# Tuning an antibody Fv against an FHA domain

The starting design is an antibody Fv modelled against an FHA domain-containing protein from Pseudomonadota, where it sits mostly on loops.

Target sequence: MASLSQLVDSVVVTTFEVDKPEVRVGRRADNDIRIDEISVSGHHALIECVANAYLEGTVDYYITDRSSTNGTFVNDLRISDRQRLNSGDRVRIGWNEFRFVDEDESAMEKTAYILD

Starting design: VH: QVQLVQSGGEVKKPGASVKVSCKASGYTFTNFLISWVRQAPGQGLEWMGWIHFSKGFTNYEQKFQGRVTMTTDTSTGTAYMELRSLTSDDTAVYYCARTPLPTYEHPGIAAMDVWGQGTTVTVSS VL: DIQLTQSPDSLAVSLGERATINCKSSQSLFNEDYDKDFLAWYQQKPGQPPKLLIYWASTRESGVPDRFSGSGSGTDFTLTISSLQAEDVAVYYCQQNHNGLFTFGGGTKVDIK

This is the structural model for those sequences.
């Protein structure tokens, strides 16, 4: 299960589910995640959910910019190509900040480390 | 009147850093980007990146990732660009320039409408 | 990322004659949210910062003389100076905005013949 949570001053104000093979992100109403804010392009970004060939039952997530005006950023870096999303990544779409969470990746990461 | 006034020229040694200031006046800062553009002697214009003046979000050109830091001080209306690990290839005039963002009443122009006077940075041994 | 190619690199034109500068983009510059091509033109005289002439491919910035005009769409754009004046000796740059990036063409130097 994955989500994209919008942040305002580091506080989650809205959470969107990433629950389709292709999740369209943009300002226009035909997107799966609609961000009705003027800095967001009508068809801004695409999040893809791809079955992992090596870890059966898991999904990898990718984000692509769809020729937006203001760009798409992952961890403060503008993306120019298809970019893998990891749990905890910060995503910026226009002037809108989000946190991406992949609960399966987070659970696996937690199990793999015994750290305090 | 709308103005961007930059700090004075600087001479630096290789490996040093430079921080150029750009003071904005005569307009409301909240709906503008500040771009930094440089021009080496006899060369064309090279866009380095922009910063959203009020929100502080940055966007750096790949060539400068890891070497540049852009900041703003909204209380003084000043933008800053810091370039680290200087080499002789960084000898250039550095400009700040603004871009209006779209609003419901003012569509964006996707261009730099007001430019600072430029700051000459010379990097030599 | 989008590349802009300007031609020619330099141009010599007699006073009062027409100067034509081309800018070609590797991808369409049409922005569907604004129904505009995001292509701008700048003039830079020696020792001066650049000055915005044209935005949205064909819209003149306030205070720019009527002899400057922009045309084109998609990937092919032209700056025209209908009657070259002595004060028009400069380097001209095209610029695009796409995917958060601002990119300049290589410049075209215009001189009097």
């Amino acid at each position: 299960m994955a989500s994209l949570s919008q942040l305002v001053d580091s506080v989650v104000v809205t959470t969107f589910e990433v629950d389709k093979p292709e999740v369209r992100v943009g300002r226009r109403a035909d997107n799966d995640i609609r961000i009705d804010e003027i800095s967001v392009s009508g068809h801004h970004a695409l999040i893809e959910c791809v079955a992992n060939a090596y870890l059966e039952g898991t999904v990898d997530y990718y984000i692509t910019d769809r020729s937006s005006t203001n760009g798409t950023f992952v961890n403060d870096l503008r993306i120019s190509d298809r970019q893998r999303l990891n749990s905890g990544d910060r995503v910026r779409i226009g002037w809108n900040e989000f946190r991406f969470v992949d609960e399966d990746e987070s659970a696996m990461e937690k199990t793999a480390y015994i750290l305090d | 009147q709308v103005q961007l006034v930059q700090s004075g020229g600087e001479v630096k040694k290789p490996g040093a850093s430079v921080k150029v200031s750009c003071k904005a006046s005569g307009y409301t800062f909240t709906n503008f980007l500040i771009s930094w553009v440089r021009q080496a002697p006899g060369q064309g214009l090279e866009w380095m990146g922009w910063i959203h003046f009020s929100k502080g979000f940055t966007n750096y050109e790949q060539k400068f990732q890891g070497r540049v830091t852009m900041t703003t001080d909204t209380s003084t209306g000043t933008a800053y660009m810091e370039l680290r690990s200087l080499t002789s290839d960084d000898t250039a005039v550095y400009y700040c320039a603004r871009t209006p963002l779209p609003t419901y009443e003012h569509p964006g122009i996707a261009a730099m409408d007001v430019w600072g006077q430029g700051t000459t940075v010379t990097v030599s041994s | 990322d989008i590349q802009l190619t300007q031609s020619p690199d330099s141009l010599a034109v007699s006073l009062g004659e027409r100067a034509t500068i081309n800018c070609k983009s590797s991808q369409s510059l049409f922005n569907e949210d604004y129904d505009k091509d995001f292509l701008a033109w700048y003039q830079q005289k020696p020792g001066q910062p650049p000055k915005l002439l044209i935005y949205w491919a064909s819209t003149r910035e306030s205070g720019v003389p009527d002899r400057f005009s922009g045309s084109g769409s998609g990937t092919d754009f032209t700056l025209t100076i209908s009657s070259l004046q002595a004060e028009d000796v400069a380097v001209y740059y095209c610029q695009q905005n796409h995917n958060g990036l601002f990119t300049f063409g290589g410049g075209t130097k215009v001189d009097i013949k």

Binder residues carry H: (heavy) or L: (light), numbered sequentially along each chain; target residues have no prefix. The heavy chain surrounds W95 and reaches F73 and I38. The light chain hydrogen-bonds along the S67–T69 loop and forms salt bridges with R27 and R78.

All structures and outcomes here are computed predictions, not measurements.

## 1. L:L101H

Q: What does L:L101H do in CDR-L3?

A: Predicted affinity falls sharply. Leucine rests against R78, and histidine keeps that contact while adding a hydrogen bond. Elsewhere, L:E32 loses its hydrogen bond to H43. A nonpolar neighbour may suit the arginine's hydrocarbon stem better.

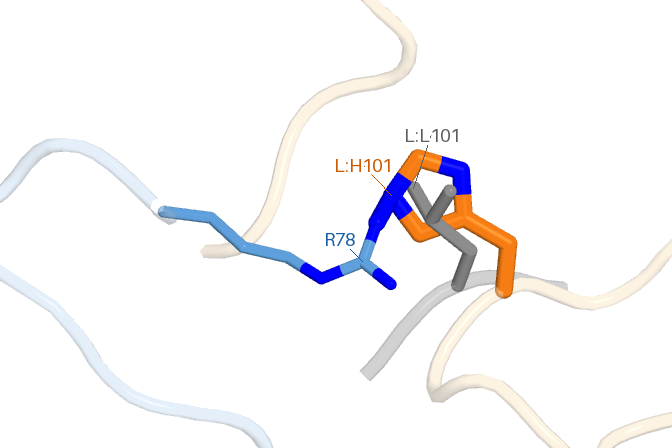
L:L101H beside R78, with the old side chain gray, the new one orange and the target blue. These views use one predicted model apiece and draw its polar contacts as dashes; the description keeps to bonds found in a majority of the models.

## 2. L:L101E

Q: How does an acid, L:L101E, fare at the same position?

A: It comes out behind the start in the prediction. A salt bridge replaces the packing against R78, and the L:N99 backbone also bonds to that arginine, while the L:E32–H43 bond disappears. Charge pairing apparently cannot repay those losses.

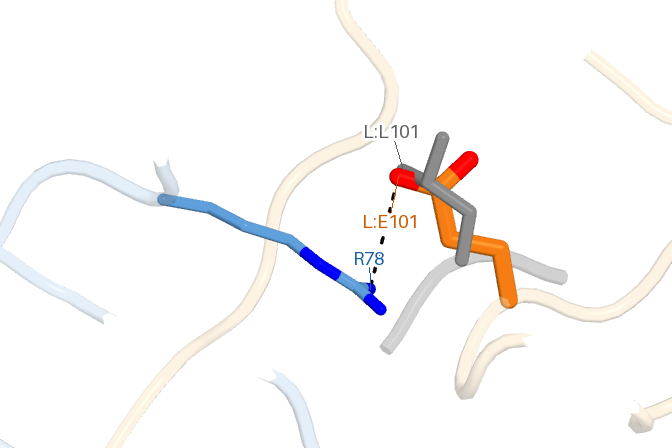
L:L101E beside target R78.

## 3. H:W50V and L:N31K

Q: What follows from H:W50V in CDR-H2 with L:N31K in CDR-L1?

A: The pair is predicted to destabilize the complex severely. Tryptophan originally covers F73 and W95, and asparagine hydrogen-bonds to T69. The mutant cannot be placed reliably, so its contacts are unknown and neither change can be blamed alone.

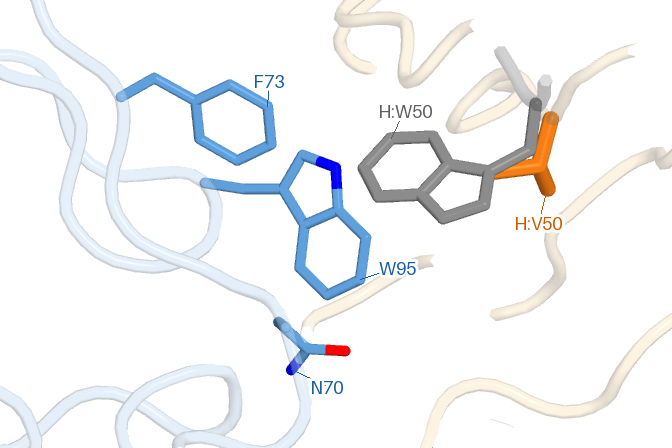
H:W50V with target N70, F73 and W95.

## 4. L:H98Y

Q: How does L:H98Y in CDR-L3 compare?

A: It underperforms in silico. Tyrosine still lies against S67 but lacks histidine's hydrogen bond to it, and the L:E32–H43 bond is lost too. The larger ring may put its polar group out of position.

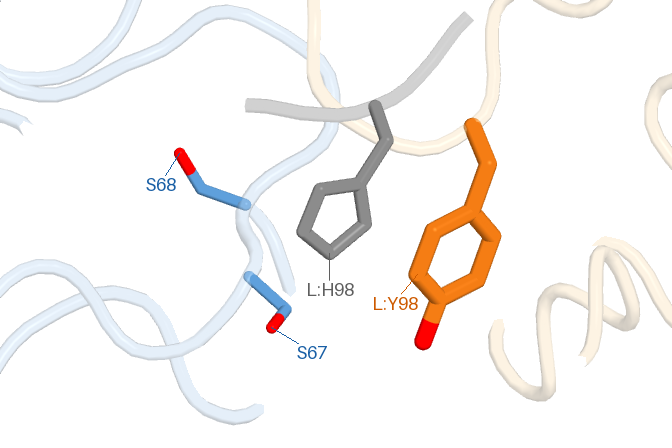
L:H98Y near target S67 and S68.

## 5. H:W50E and H:F57E

Q: What happens when CDR-H2 takes H:W50E and H:F57E?

A: This is predicted to be highly damaging. H:E50 touches W95 but gives up F73. H:E57 forms a salt bridge with R92, yet sits near the like-charged E97. H:K55 and H:L101 also stop packing against W95, suggesting that the acids together disrupt its hydrophobic enclosure.

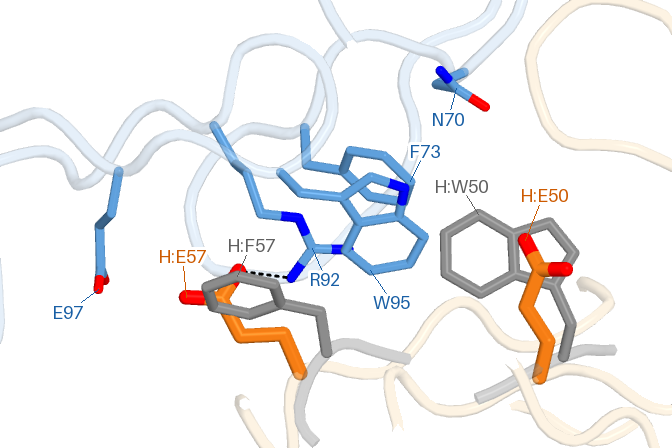
H:W50E and H:F57E among target F73, R92, W95 and E97.

## 6. L:D33H

Q: What is the effect of L:D33H in CDR-L1?

A: Predicted affinity falls. Aspartate pairs with the charge of R27, touches S41 and bonds to the G42 backbone. Histidine only packs against and hydrogen-bonds to R27, and the L:E32–H43 bond goes. A compact negative charge probably fits better.

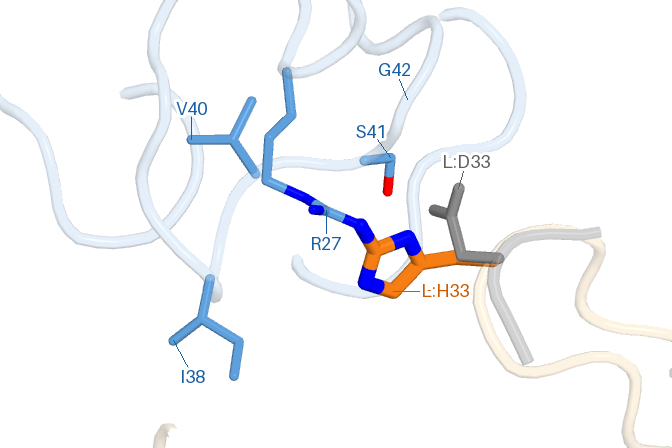
L:D33H with target R27, S41 and G42.

## 7. H:F57W and L:D33N

Q: How do H:F57W in CDR-H2 and L:D33N in CDR-L1 fare together?

A: They come out far behind in the prediction, with no dependable pose. Asparagine removes the charge that pairs with R27, and tryptophan might crowd the site beside R92, W95 and E97. Either could be responsible.

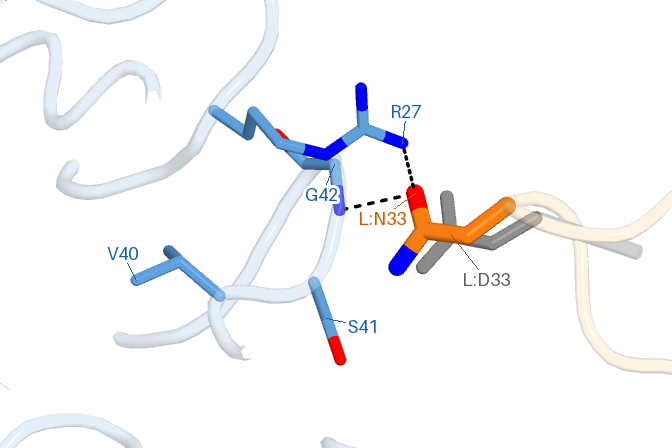
L:D33N with target R27, S41 and G42.

## 8. L:N31K and L:D33G

Q: What about L:N31K with L:D33G, both in CDR-L1?

A: The mutant underperforms badly in silico. Its placement is too uncertain to read contacts from. The changes replace the side chains that hold T69 and R27, which plausibly leaves this binder loop unanchored.

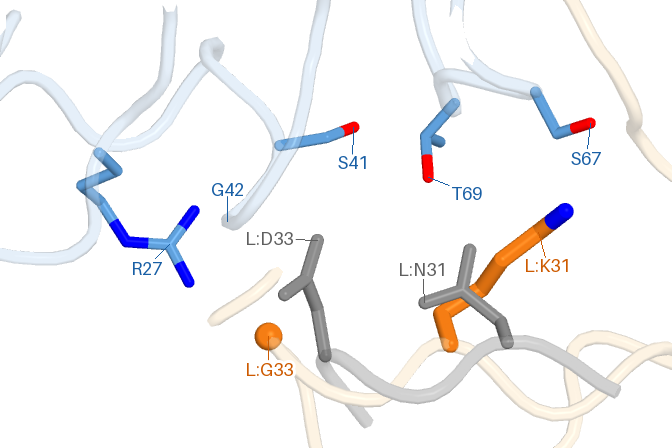
L:N31K and L:D33G near target R27, G42 and T69.

## 9. H:P102E and L:L101I

Q: What comes of H:P102E in CDR-H3 with L:L101I in CDR-L3?

A: Predicted affinity rises, and both changes enter the best design so far. Glutamate lies against I38 as proline does, and isoleucine keeps leucine's contact with R78. These unchanged partners neither explain the gain nor show which change supplies it.

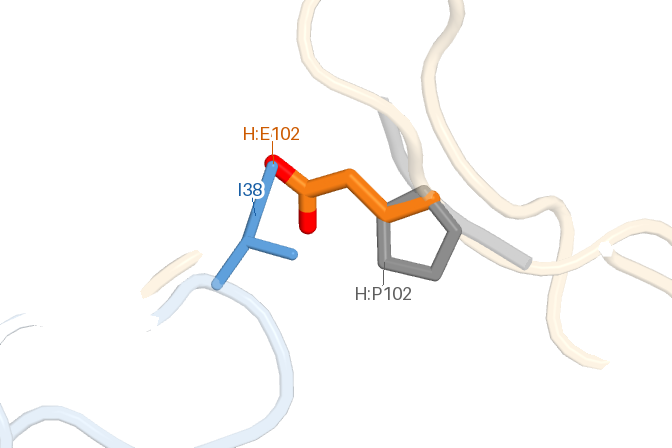
H:P102E beside target I38.

## 10. L:G100A

Q: On this new background, what does L:G100A do in CDR-L3?

A: It is predicted to stabilize the complex and is carried forward. Glycine's backbone hydrogen bond with T69 gives way to alanine packing against N70. The added methyl group seems to outweigh this loss, along with those of the L:N99–S68 backbone bond and the L:D33–S41 contact.

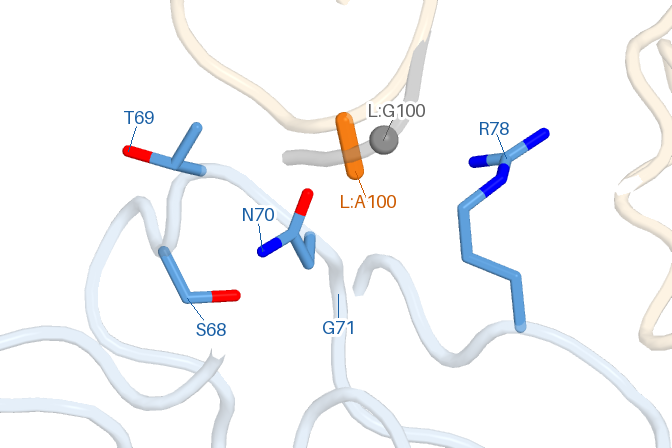
L:G100A with target S68, T69 and N70.

## 11. H:F57Y and L:I101L

Q: How does H:F57Y in CDR-H2 fare with the CDR-L3 reversion L:I101L?

A: The pair is predicted to be tolerated, with no real gain, and is not kept. Tyrosine retains the packing against R92, W95 and E97 and adds a hydrogen bond to E97, while leucine still meets R78. Both swaps may be neutral, or they may cancel.

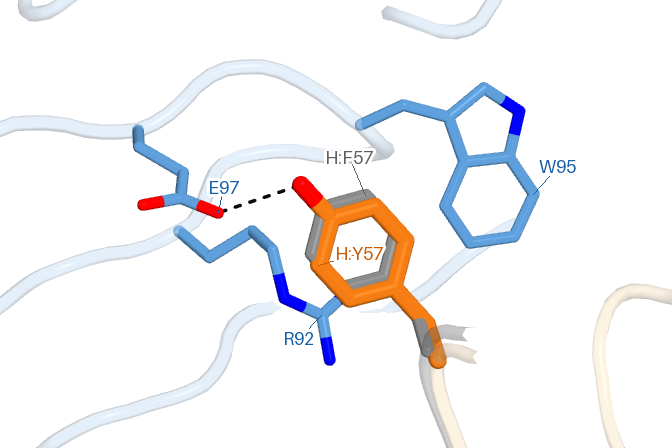
H:F57Y among target R92, W95 and E97.

## 12. H:T103Y and L:H98L

Q: What results from H:T103Y in CDR-H3 with L:H98L in CDR-L3?

A: The prediction puts it behind the best design so far. Threonine grazes I38, whereas tyrosine finds no lasting partner. Leucine only brushes the loop where histidine packs against S67, and H:W50 leaves F73. Looser packing may explain the decline.

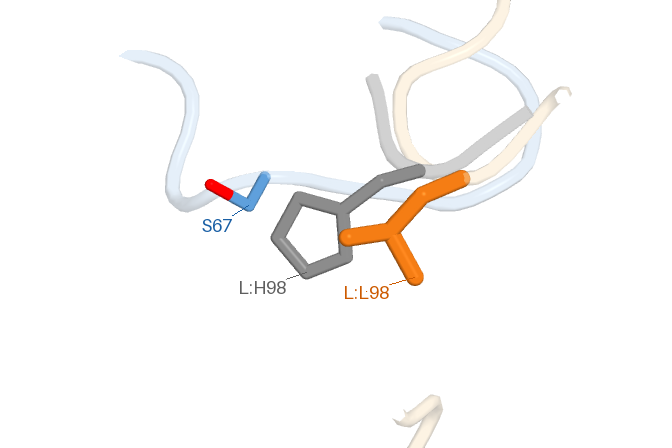
L:H98L beside target S67.

## 13. H:E102D

Q: What does shortening the CDR-H3 acid through H:E102D do?

A: Predicted affinity holds about level, so glutamate stays. In the best design so far, glutamate also forms a salt bridge with R27. Aspartate keeps only the I38 contact, suggesting that this bridge adds little.

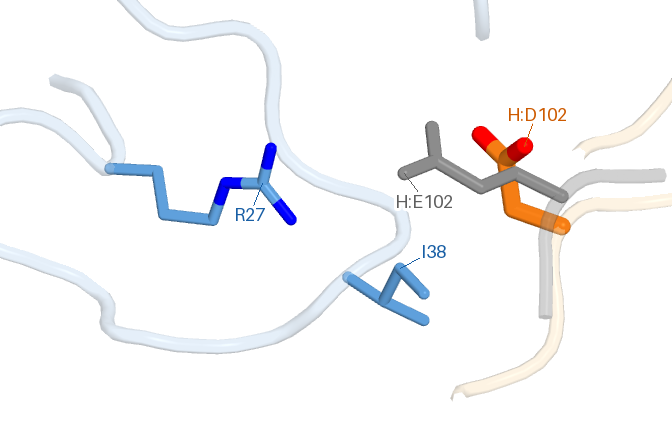
H:E102D with target R27 and I38.

## 14. H:A110H and L:N97Y

Q: How do H:A110H in CDR-H3 and L:N97Y in CDR-L3 compare?

A: The pair outperforms in silico, and both changes are kept. Neither original residue touches the target consistently. Tyrosine now rests on T69 and hydrogen-bonds to N70, while histidine skims T69. The contacts point toward tyrosine, but no mutant isolates it, and other bonds shift too, with L:D1–R78 gained and L:E32–H43 lost.

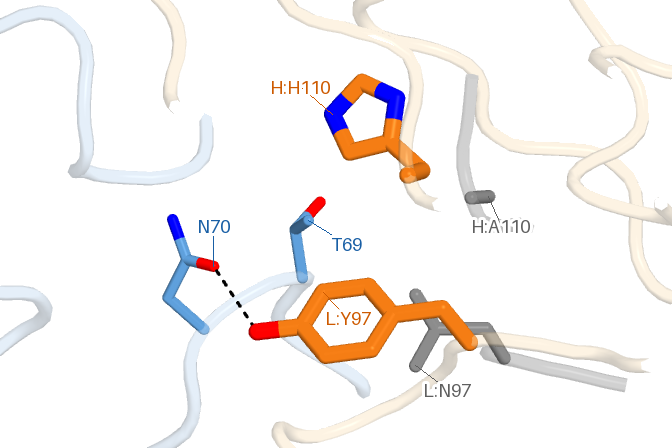
L:N97Y and H:A110H near target T69 and N70.

## 15. H:H110N and L:A100N

Q: What follows from H:H110N in CDR-H3 with L:A100N in CDR-L3?

A: Predicted affinity falls steeply, and neither change is kept. H:N110 skims T69 much as histidine does. L:N100 reaches S68, N70 and G71 but lacks the F73 packing and T69 backbone bond that alanine has by now. The H:W50–F73, L:N31–T69 and L:D1–R78 contacts also vanish, so the larger residue may displace its neighbours.

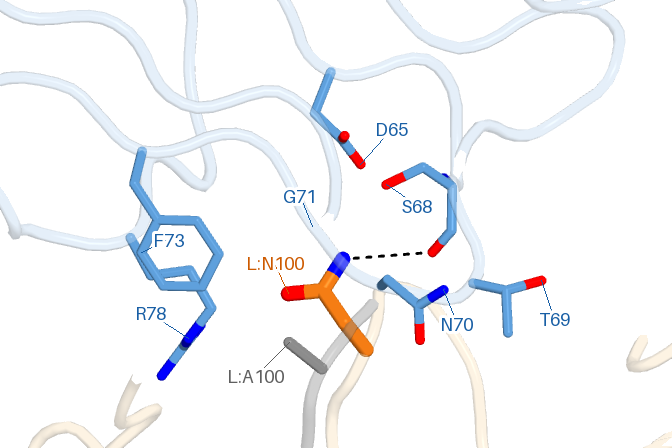
L:A100N among target S68, T69, N70, G71 and F73.

## The resulting design

Mutant 14 is the overall best, far ahead of the start in the prediction and with a confidently modelled interface. It carries H:P102E, H:A110H, L:N97Y, L:G100A and L:L101I.

Final design: VH: QVQLVQSGGEVKKPGASVKVSCKASGYTFTNFLISWVRQAPGQGLEWMGWIHFSKGFTNYEQKFQGRVTMTTDTSTGTAYMELRSLTSDDTAVYYCARTPLETYEHPGIHAMDVWGQGTTVTVSS VL: DIQLTQSPDSLAVSLGERATINCKSSQSLFNEDYDKDFLAWYQQKPGQPPKLLIYWASTRESGVPDRFSGSGSGTDFTLTISSLQAEDVAVYYCQQYHNAIFTFGGGTKVDIK

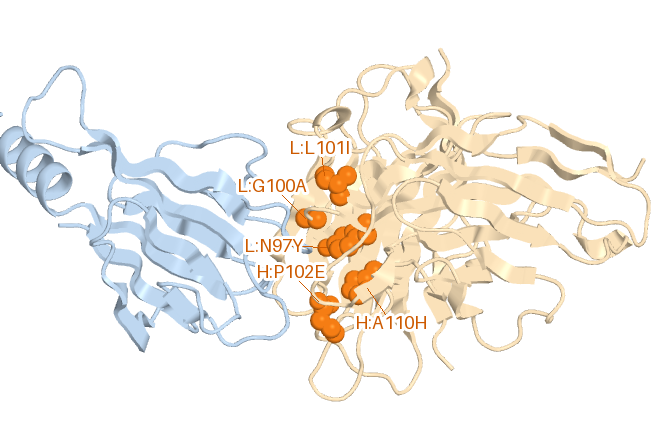
The final complex, with the target pale blue, the binder pale orange and side chains that differ from the start as orange spheres.

## What this target wants

Around F73 and W95, the predictions favor aromatic cover from H:W50 and H:F57, with tyrosine apparently acceptable at the latter. This evidence comes from paired changes.

Along S67–N70, they favor a close fit with hydrogen bonds from L:N31 and L:N99, histidine at L:98 and a small alanine at L:100. L:Y97 with H:H110 is predicted to be advantageous, as is H:E102 with L:I101. Either acid serves at H:102, beside I38.

The target's arginines call for different partners in these models. R27 suits the negative charge of L:D33, whereas R78, already paired with L:D1, suits isoleucine or leucine at L:101.

The predictions argue against acids replacing the CDR-H2 aromatics, removing the charge at L:33, polar residues at L:101 and, more tentatively, anything bulkier than alanine at L:100. A new hydrogen bond or salt bridge alone does not ensure higher predicted affinity.